How does a small helical protein grip a surface that mixes oily side chains, charged groups and the polar backbone of a strand? Nonpolar patches need covering, while any polar group that loses its water needs a new partner. The surface here belongs to a DUF5678 domain-containing protein from unclassified Candidatus Altiarchaeales.

The target sequence is: MQKIKPEPKEFLDDMEWGWEHYSEFIEKYPDKWIAIVNKRVAAVGESINEVEDGAEKKTKRKKEKIPVMFIECGGHIY

The starting minibinder, 76 residues long, is: QSLLEIYRFALYLENFPRIFRKAGIEVPVEKAFEILLNEDFEEFYEELEKVKDKLPPSKLKEDFEEFLEKIKEKIN

Structure prediction before any mutation:
């Protein structure tokens, strides 16, 4: 068992921030994966594993606590 | 205990609507989320595995297959 229990609030806050800024991401990171930590884009890459690992190294947050998104060019859903 | 992972997997599923639309597949995120809340990872895997071969070849399909492997690791 981890010392710190999962804190879905931070995950959910970062996830919501990502969806709120999705239109901006379409222009900056089309067809890329991004990882979001502390309401900032912490990594951009070509795969889920790449951005999770990159953001984990950069921020020290465990990758299981890091929301990642694919930036779908022309996407409907946030 | 597993709540964060449930949200993480639900979010991964939401990242694939483009490739599902191109394949003509409707994947109800809400149903998948209910399965996850019951911690039925095997049922979740089986639901998503059914559509894998219907997806057009692409990098995003490879990402979807990577996601399936993450789910499979949790089935134990």
């Amino acid at each position: 068992m981890q010392k710190i229990k999962p804190e879905p609030k931070e995950f959910l806050d970062d996830m919501e921030w990502g969806w709120e800024h999705y239109s901006e991401f379409i222009e900056k990171y089309p067809d890329k994966w991004i990882a979001i930590v502390n309401k900032r884009v912490a990594a951009v890459g070509e795969s889920i594993n790449e951005v999770e690992d990159g953001a984990e190294k950069k921020t020290k947050r465990k990758k299981e606590k890091i929301p990642v998104m694919f930036i779908e060019c022309g996407g409907h859903i946030y | 205990q597993s709540l964060l992972e449930i949200y993480r997997f639900a979010l991964y599923l939401e990242n694939f609507p483009r490739i599902f639309r191109k394949a003509g597949i409707e994947v109800p995120v809400e149903k998948a989320f209910e399965i996850l809340l019951n911690e039925d990872f095997e049922e979740f895997y089986e639901e998503l595995e059914k559509v894998k071969d219907k997806l057009p070849p692409s990098k995003l399909k490879e990402d979807f297959e990577e996601f399936l492997e993450k789910i499979k690791e949790k089935i134990n």

All structures and outcomes are computed rather than measured, with each mutation's effect inferred from how a predicted interface is rated. Every candidate is made from the working design, the best so far, and compared with it. Mutated residues are always the binder's.

What happens with Y12→G + R18→K? Y12 rests against target I48 and V68 and hydrogen-bonds to target E52, while R18 grazes target F70 and E72. The candidate scores below the starting design and has no reliable placement on the target. Glycine removes the ring and tends to loosen helices, a plausible cause, though the lysine may contribute.

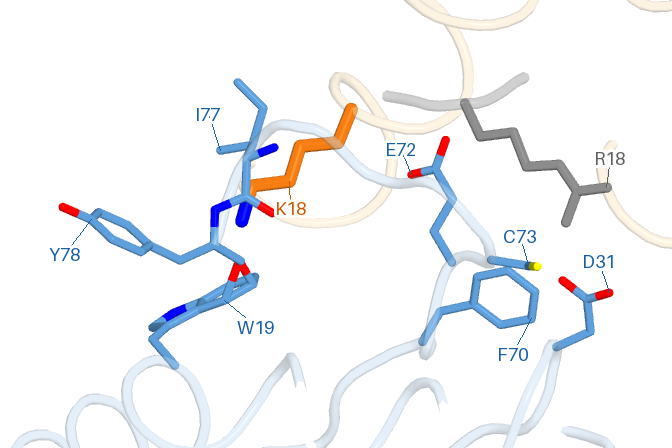
R18→K laid onto the earlier pose, with the old side chain gray, the new one orange and target residues, including F70 and E72, blue. Only one of the repeated predictions is pictured each time, with dashes for its possible hydrogen bonds; some don't hold up in repeat predictions, and the text doesn't count them.

Does K22→R + D63→T make a difference? K22 has no consistent partner, and D63 lies against target W33 and hydrogen-bonds to it. The pair is predicted to be harmless but no better, and is not kept. R22 forms a salt bridge with target E72, while T63 touches W33 without the hydrogen bond. The gain and loss may cancel, or both may be small.

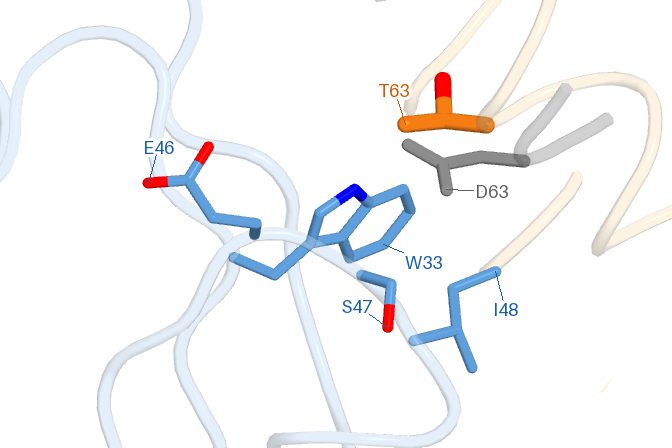
D63→T beside target W33, E46, S47 and I48.

How does R18→Y + K70→R fare? R18 only brushes the target, but K70 hydrogen-bonds to target N49 and pairs with the charge of target E52. This candidate underperforms in silico. Its position is too uncertain to reveal contacts or assign blame, although keeping a positive charge at position 70 is evidently not enough in this pairing.

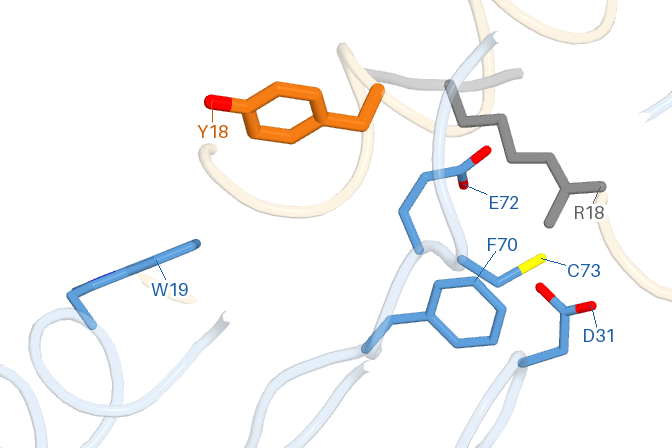
R18→Y near target W19, F70 and E72.

What about L3→V + R8→F? L3 skims target P8, and R8 leans on target F11 and E64 while forming a salt bridge with E52. The mutations are predicted to be harmful, and no dependable arrangement emerges. The lost charge could matter, as could valine's poorer fit to a helix.

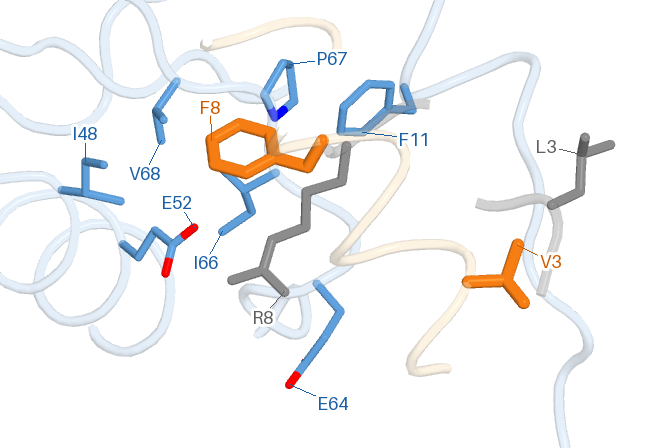
R8→F + L3→V laid onto the earlier pose, with target F11, E52 and E64.

Where does Y12→S + E66→N lead? Y12 spans target I48, V68 and E52, and E66 hydrogen-bonds to target N49. The candidate scores below the starting design, which remains the working design, and its docking is unclear. Both candidates that shrink Y12 lose ground, suggesting that the ring matters, though each carries another mutation.

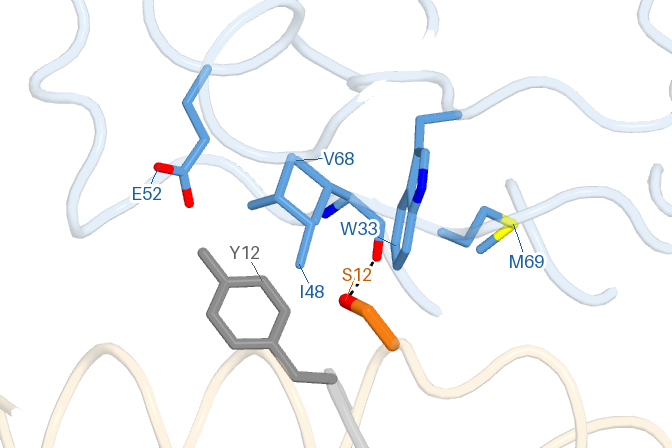
Y12→S among target I48, E52 and V68.

What does L11→N + K22→R do? L11 sits among target F11, M15, W19 and P67, while K22 makes no lasting contact. The modelled interface improves greatly, and this becomes the working design. N11 keeps those neighbours except W19 and hydrogen-bonds to the backbone of target V68. R22 reaches target G74 and forms a salt bridge with E72, while binder R8 loses its bridge to target E52. Asparagine's amide plausibly satisfies a strand backbone group that leucine cannot. K22→R brought no net gain earlier, which hints at a role for N11, but neither mutation is tested alone.

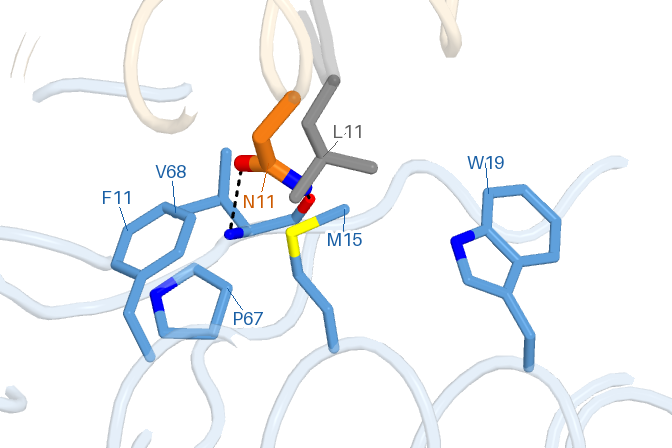
L11→N with target F11, M15, W19, P67 and V68.

How does the design respond to K59→L + D63→I? On the binder's fourth helix, K59 hydrogen-bonds to the backbone of target E46, and D63 to target W33. The candidate scores far below the working design and cannot be placed with confidence. Neither new side chain can form a hydrogen bond, which may explain the drop.

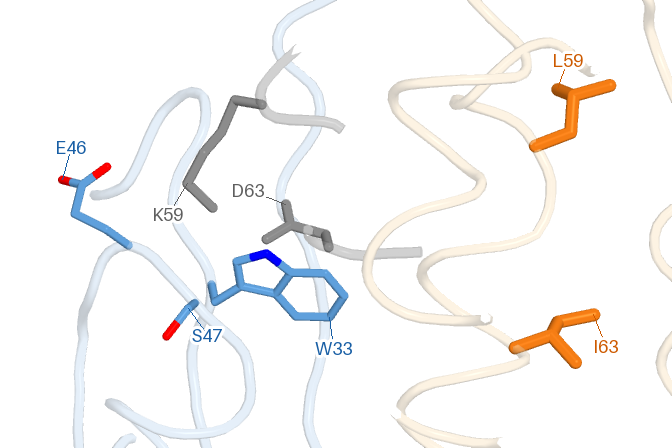
K59→L + D63→I laid onto the earlier pose, near target W33, E46 and S47.

What follows from N11→F + E14→S? N11 bonds to the backbone of target V68, and E14 lightly touches target M15 and W19. The modelled interface deteriorates sharply. The new phenylalanine contacts target F11, M15, W19, P67, V68 and M69, but the backbone bond is gone. Broader packing seems a poor substitute for that bond, although S14 may share the blame.

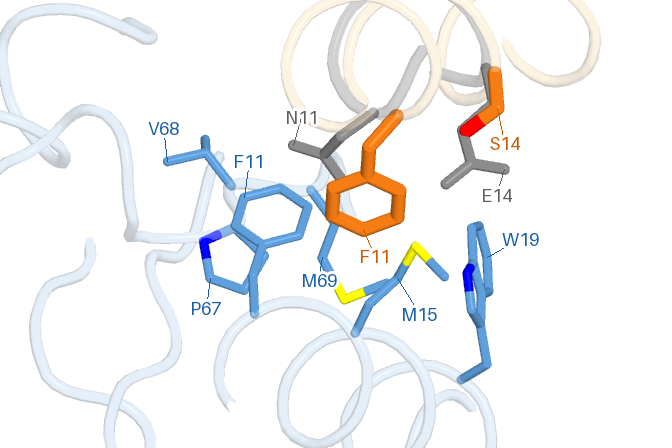
N11→F + E14→S with target F11, M15, W19 and V68.

Does L3→V + K59→Y change things? L3 now lies against target E7 and P8, and K59 holds the backbone of target E46. The pair underperforms in silico. V3 touches target K5 instead, and Y59 finds no steady partner. The missing hydrogen bond is one possible cause, but L3→V has also appeared in an earlier losing candidate.

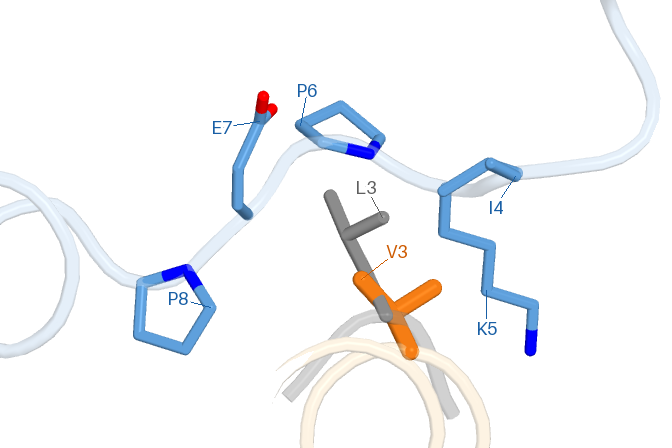
L3→V near target K5, E7 and P8.

What comes of N11→E + Y12→F? N11 hydrogen-bonds to the backbone of target V68, and Y12 to target E52. The combination is predicted to be very harmful, leaving no trustworthy view of the complex. Both mutations remove a hydrogen-bond donor, and glutamate brings a charge into largely nonpolar surroundings. Either effect could be responsible.

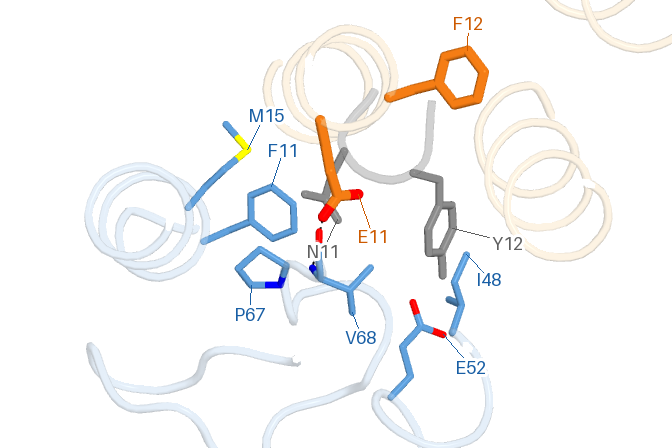
N11→E + Y12→F with target M15, I48, E52 and V68.

And R18→M + I19→E? R18 now lies along target W19 and Y22, hydrogen-bonding to Y22 and the F70 backbone, while I19 touches target F70. The candidate scores about level with the working design and is set aside. M18 contacts target E72, and E19 makes a backbone hydrogen bond to E72 despite their like charges. The contacts do not readily explain why losing the arginine costs so little.

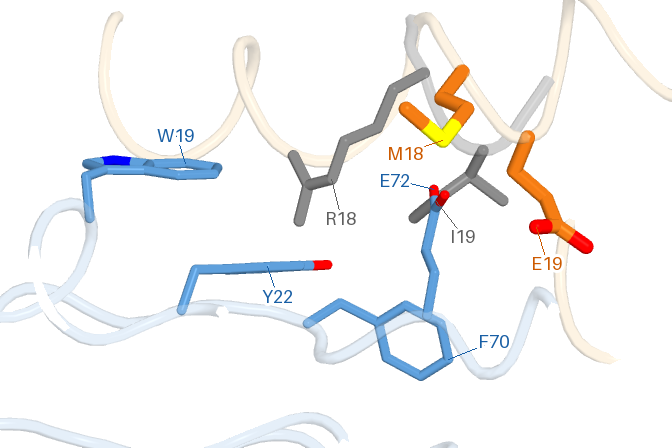
R18→M + I19→E beside target W19, Y22, F70 and E72.

What is the effect of F16→M + R22→Q? F16 presses against target W33, and R22 forms the salt bridge with target E72. This candidate underperforms by a wide margin in silico. M16 only grazes W33, Q22 makes faint contact with target D31, F70 and E72, and binder R18 loses its backbone bond to target F70. Lost aromatic packing, lost charge pairing or both probably account for it.

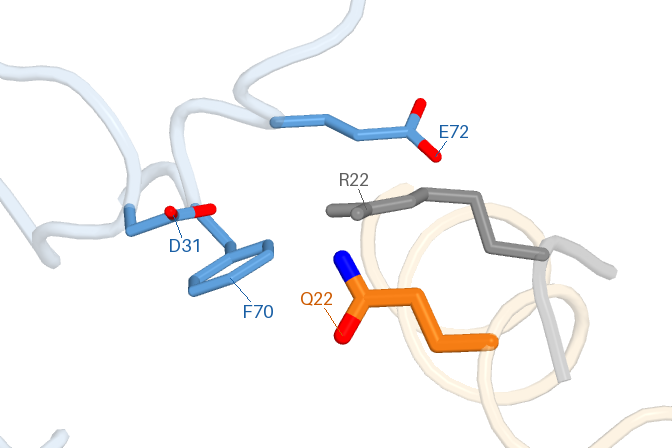
R22→Q near target D31, F70 and E72, with the old binder laid onto the new pose.

How does Y7→L + E14→F compare? Y7 covers target P8, F11 and L12, and E14 sits at the fringe of target M15 and W19. The pair is predicted to be helpful and joins the working design. L7 and F14 touch the same residues as their predecessors, F14 still only lightly, so the contacts offer little explanation. Less polar side chains may simply suit this oily face of the target helices.

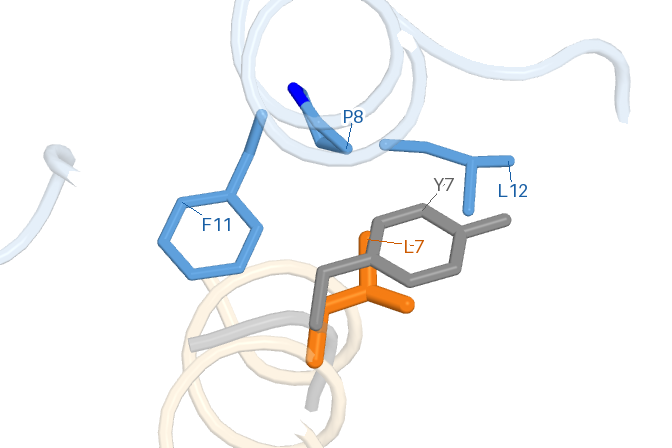
Y7→L against target P8, F11 and L12.

What does R21→I + K70→M bring? R21 rests on target Y78, while K70 touches target I48, hydrogen-bonds to N49 and forms a salt bridge with E52. The modelled interface deteriorates greatly. I21 has no stable contact, M70 scarcely reaches the lysine's partners, and binder K59 and E66 lose their backbone bonds to target E46 and I48. K70 may help seat the fourth helix, though its effect cannot be separated from that of R21.

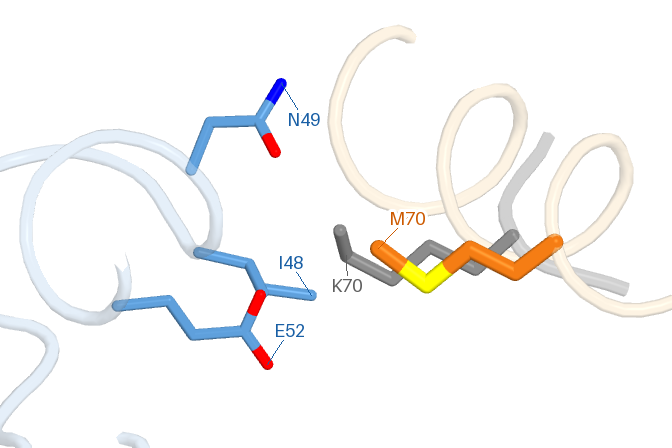
K70→M facing target I48, N49 and E52.

Does L4→I + E66→R shift the balance? L4 contacts target P8, F11 and K65, and E66 hydrogen-bonds to the backbone of target I48 and N49 and to the N49 side chain. The prediction is essentially unchanged, so the working design stays. I4 keeps P8 and F11, while R66 merely brushes target S47 and N49. The bonds made by E66 appear more dispensable than they look.

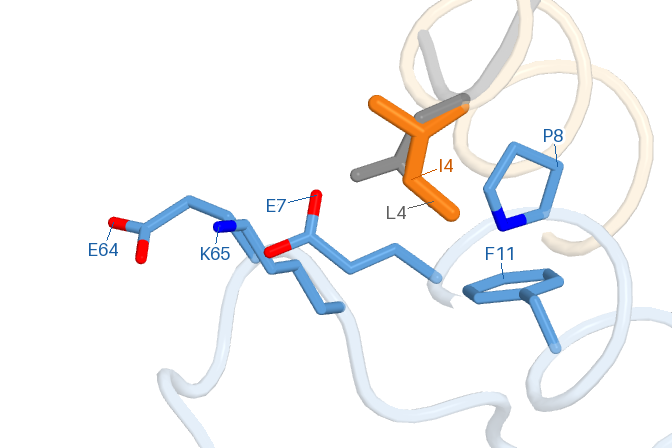
L4→I with target P8, F11 and K65.

What happens with N15→D + K59→N? N15 nestles against target W33 and M69 and hydrogen-bonds to the backbone of V68 and F70, while K59 bonds to the backbone of target E46. The candidate scores far below the working design. D15 keeps the F70 bond but loses the one to V68, and N59 has no regular partner. Aspartate resembles asparagine in shape but cannot donate a hydrogen bond to a backbone carbonyl, a likely cost alongside the loss of K59.

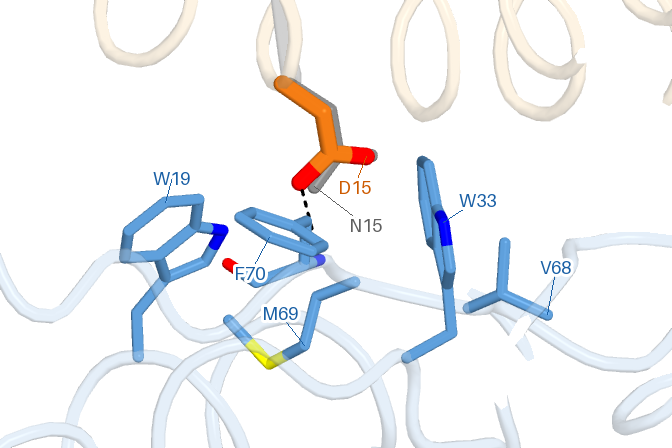
N15→D beside target W33, V68, M69 and F70.

How does R8→M + E66→L turn out? R8 lies against target F11 and E64, and E66 bonds to target I48 and N49. Together they are predicted to be harmful. M8 retains only E64, L66 touches I48 without hydrogen bonds, and binder K59 lets go of target E46. Since E66 was replaced earlier at no net cost, the trouble may lie with losing R8 or with leucine in a polar spot.

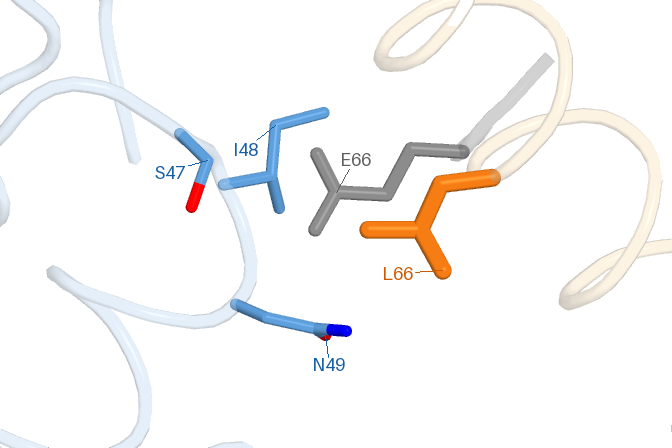
E66→L near target S47, I48 and N49.

What about L55→M + D63→T? L55 sits in a loop with no steady hold on the target, and D63 hydrogen-bonds to target W33. The mutations are predicted to be harmless, with no gain to carry forward. M55 likewise finds no partner, while T63 trades the hydrogen bond for contact with target W33, S47 and I48. Binder K59 also loses its bond to target E46, so neither bond seems essential, perhaps because the new packing compensates.

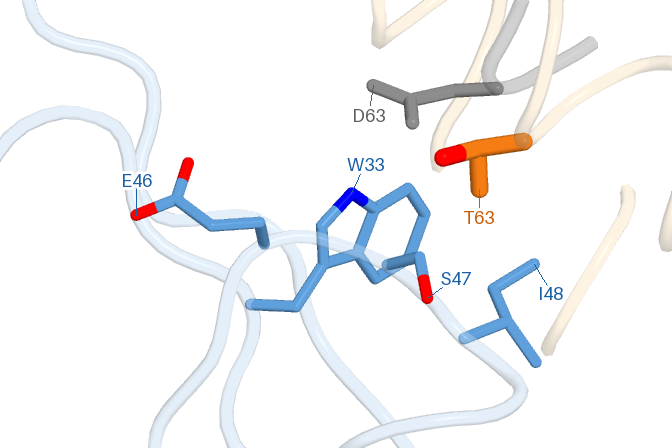
D63→T among target W33, E46, S47 and I48.

Which design comes out best? It carries Y7→L + L11→N + E14→F + K22→R, scores far above the starting design and has a confidently predicted interface.

Its sequence is: QSLLEILRFANYLFNFPRIFRRAGIEVPVEKAFEILLNEDFEEFYEELEKVKDKLPPSKLKEDFEEFLEKIKEKIN

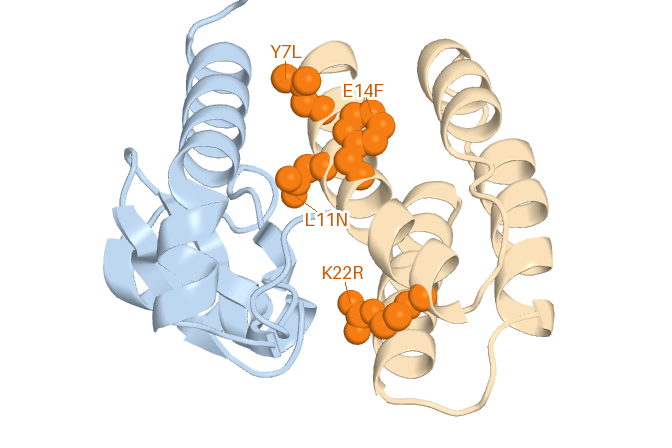
The whole final complex, with the target pale blue, the binder pale orange and the side chains that differ from the start as orange spheres.

What, then, does this target want from a binder? Because the mutations come in pairs, lessons about single positions are inferences. The predictions favor a first helix with asparagines at binder positions 11 and 15, whose amides hydrogen-bond to the target's strand backbone at V68 and F70. Around them they favor nonpolar cover: binder L3, L4 and L7 over the patch formed by target P8, F11 and L12, and binder F14 near target M15 and W19. Aromatic rings appear to suit binder position 12, where tyrosine covers target I48 and V68 and bonds to E52, and position 16, against target W33. Positive charges at binder positions 22 and 70 meet target E72 and E52.

Binder positions 4, 18, 19, 55, 63 and 66 each tolerate some substitution in the models. The predictions disfavor candidates that replace either asparagine with an acid, put a ring at position 11, shrink Y12, or strip the positive charge from binder positions 8, 21, 22, 59 or 70. Extra hydrophobic bulk is not expected to make up for a well-placed amide against this target's strand.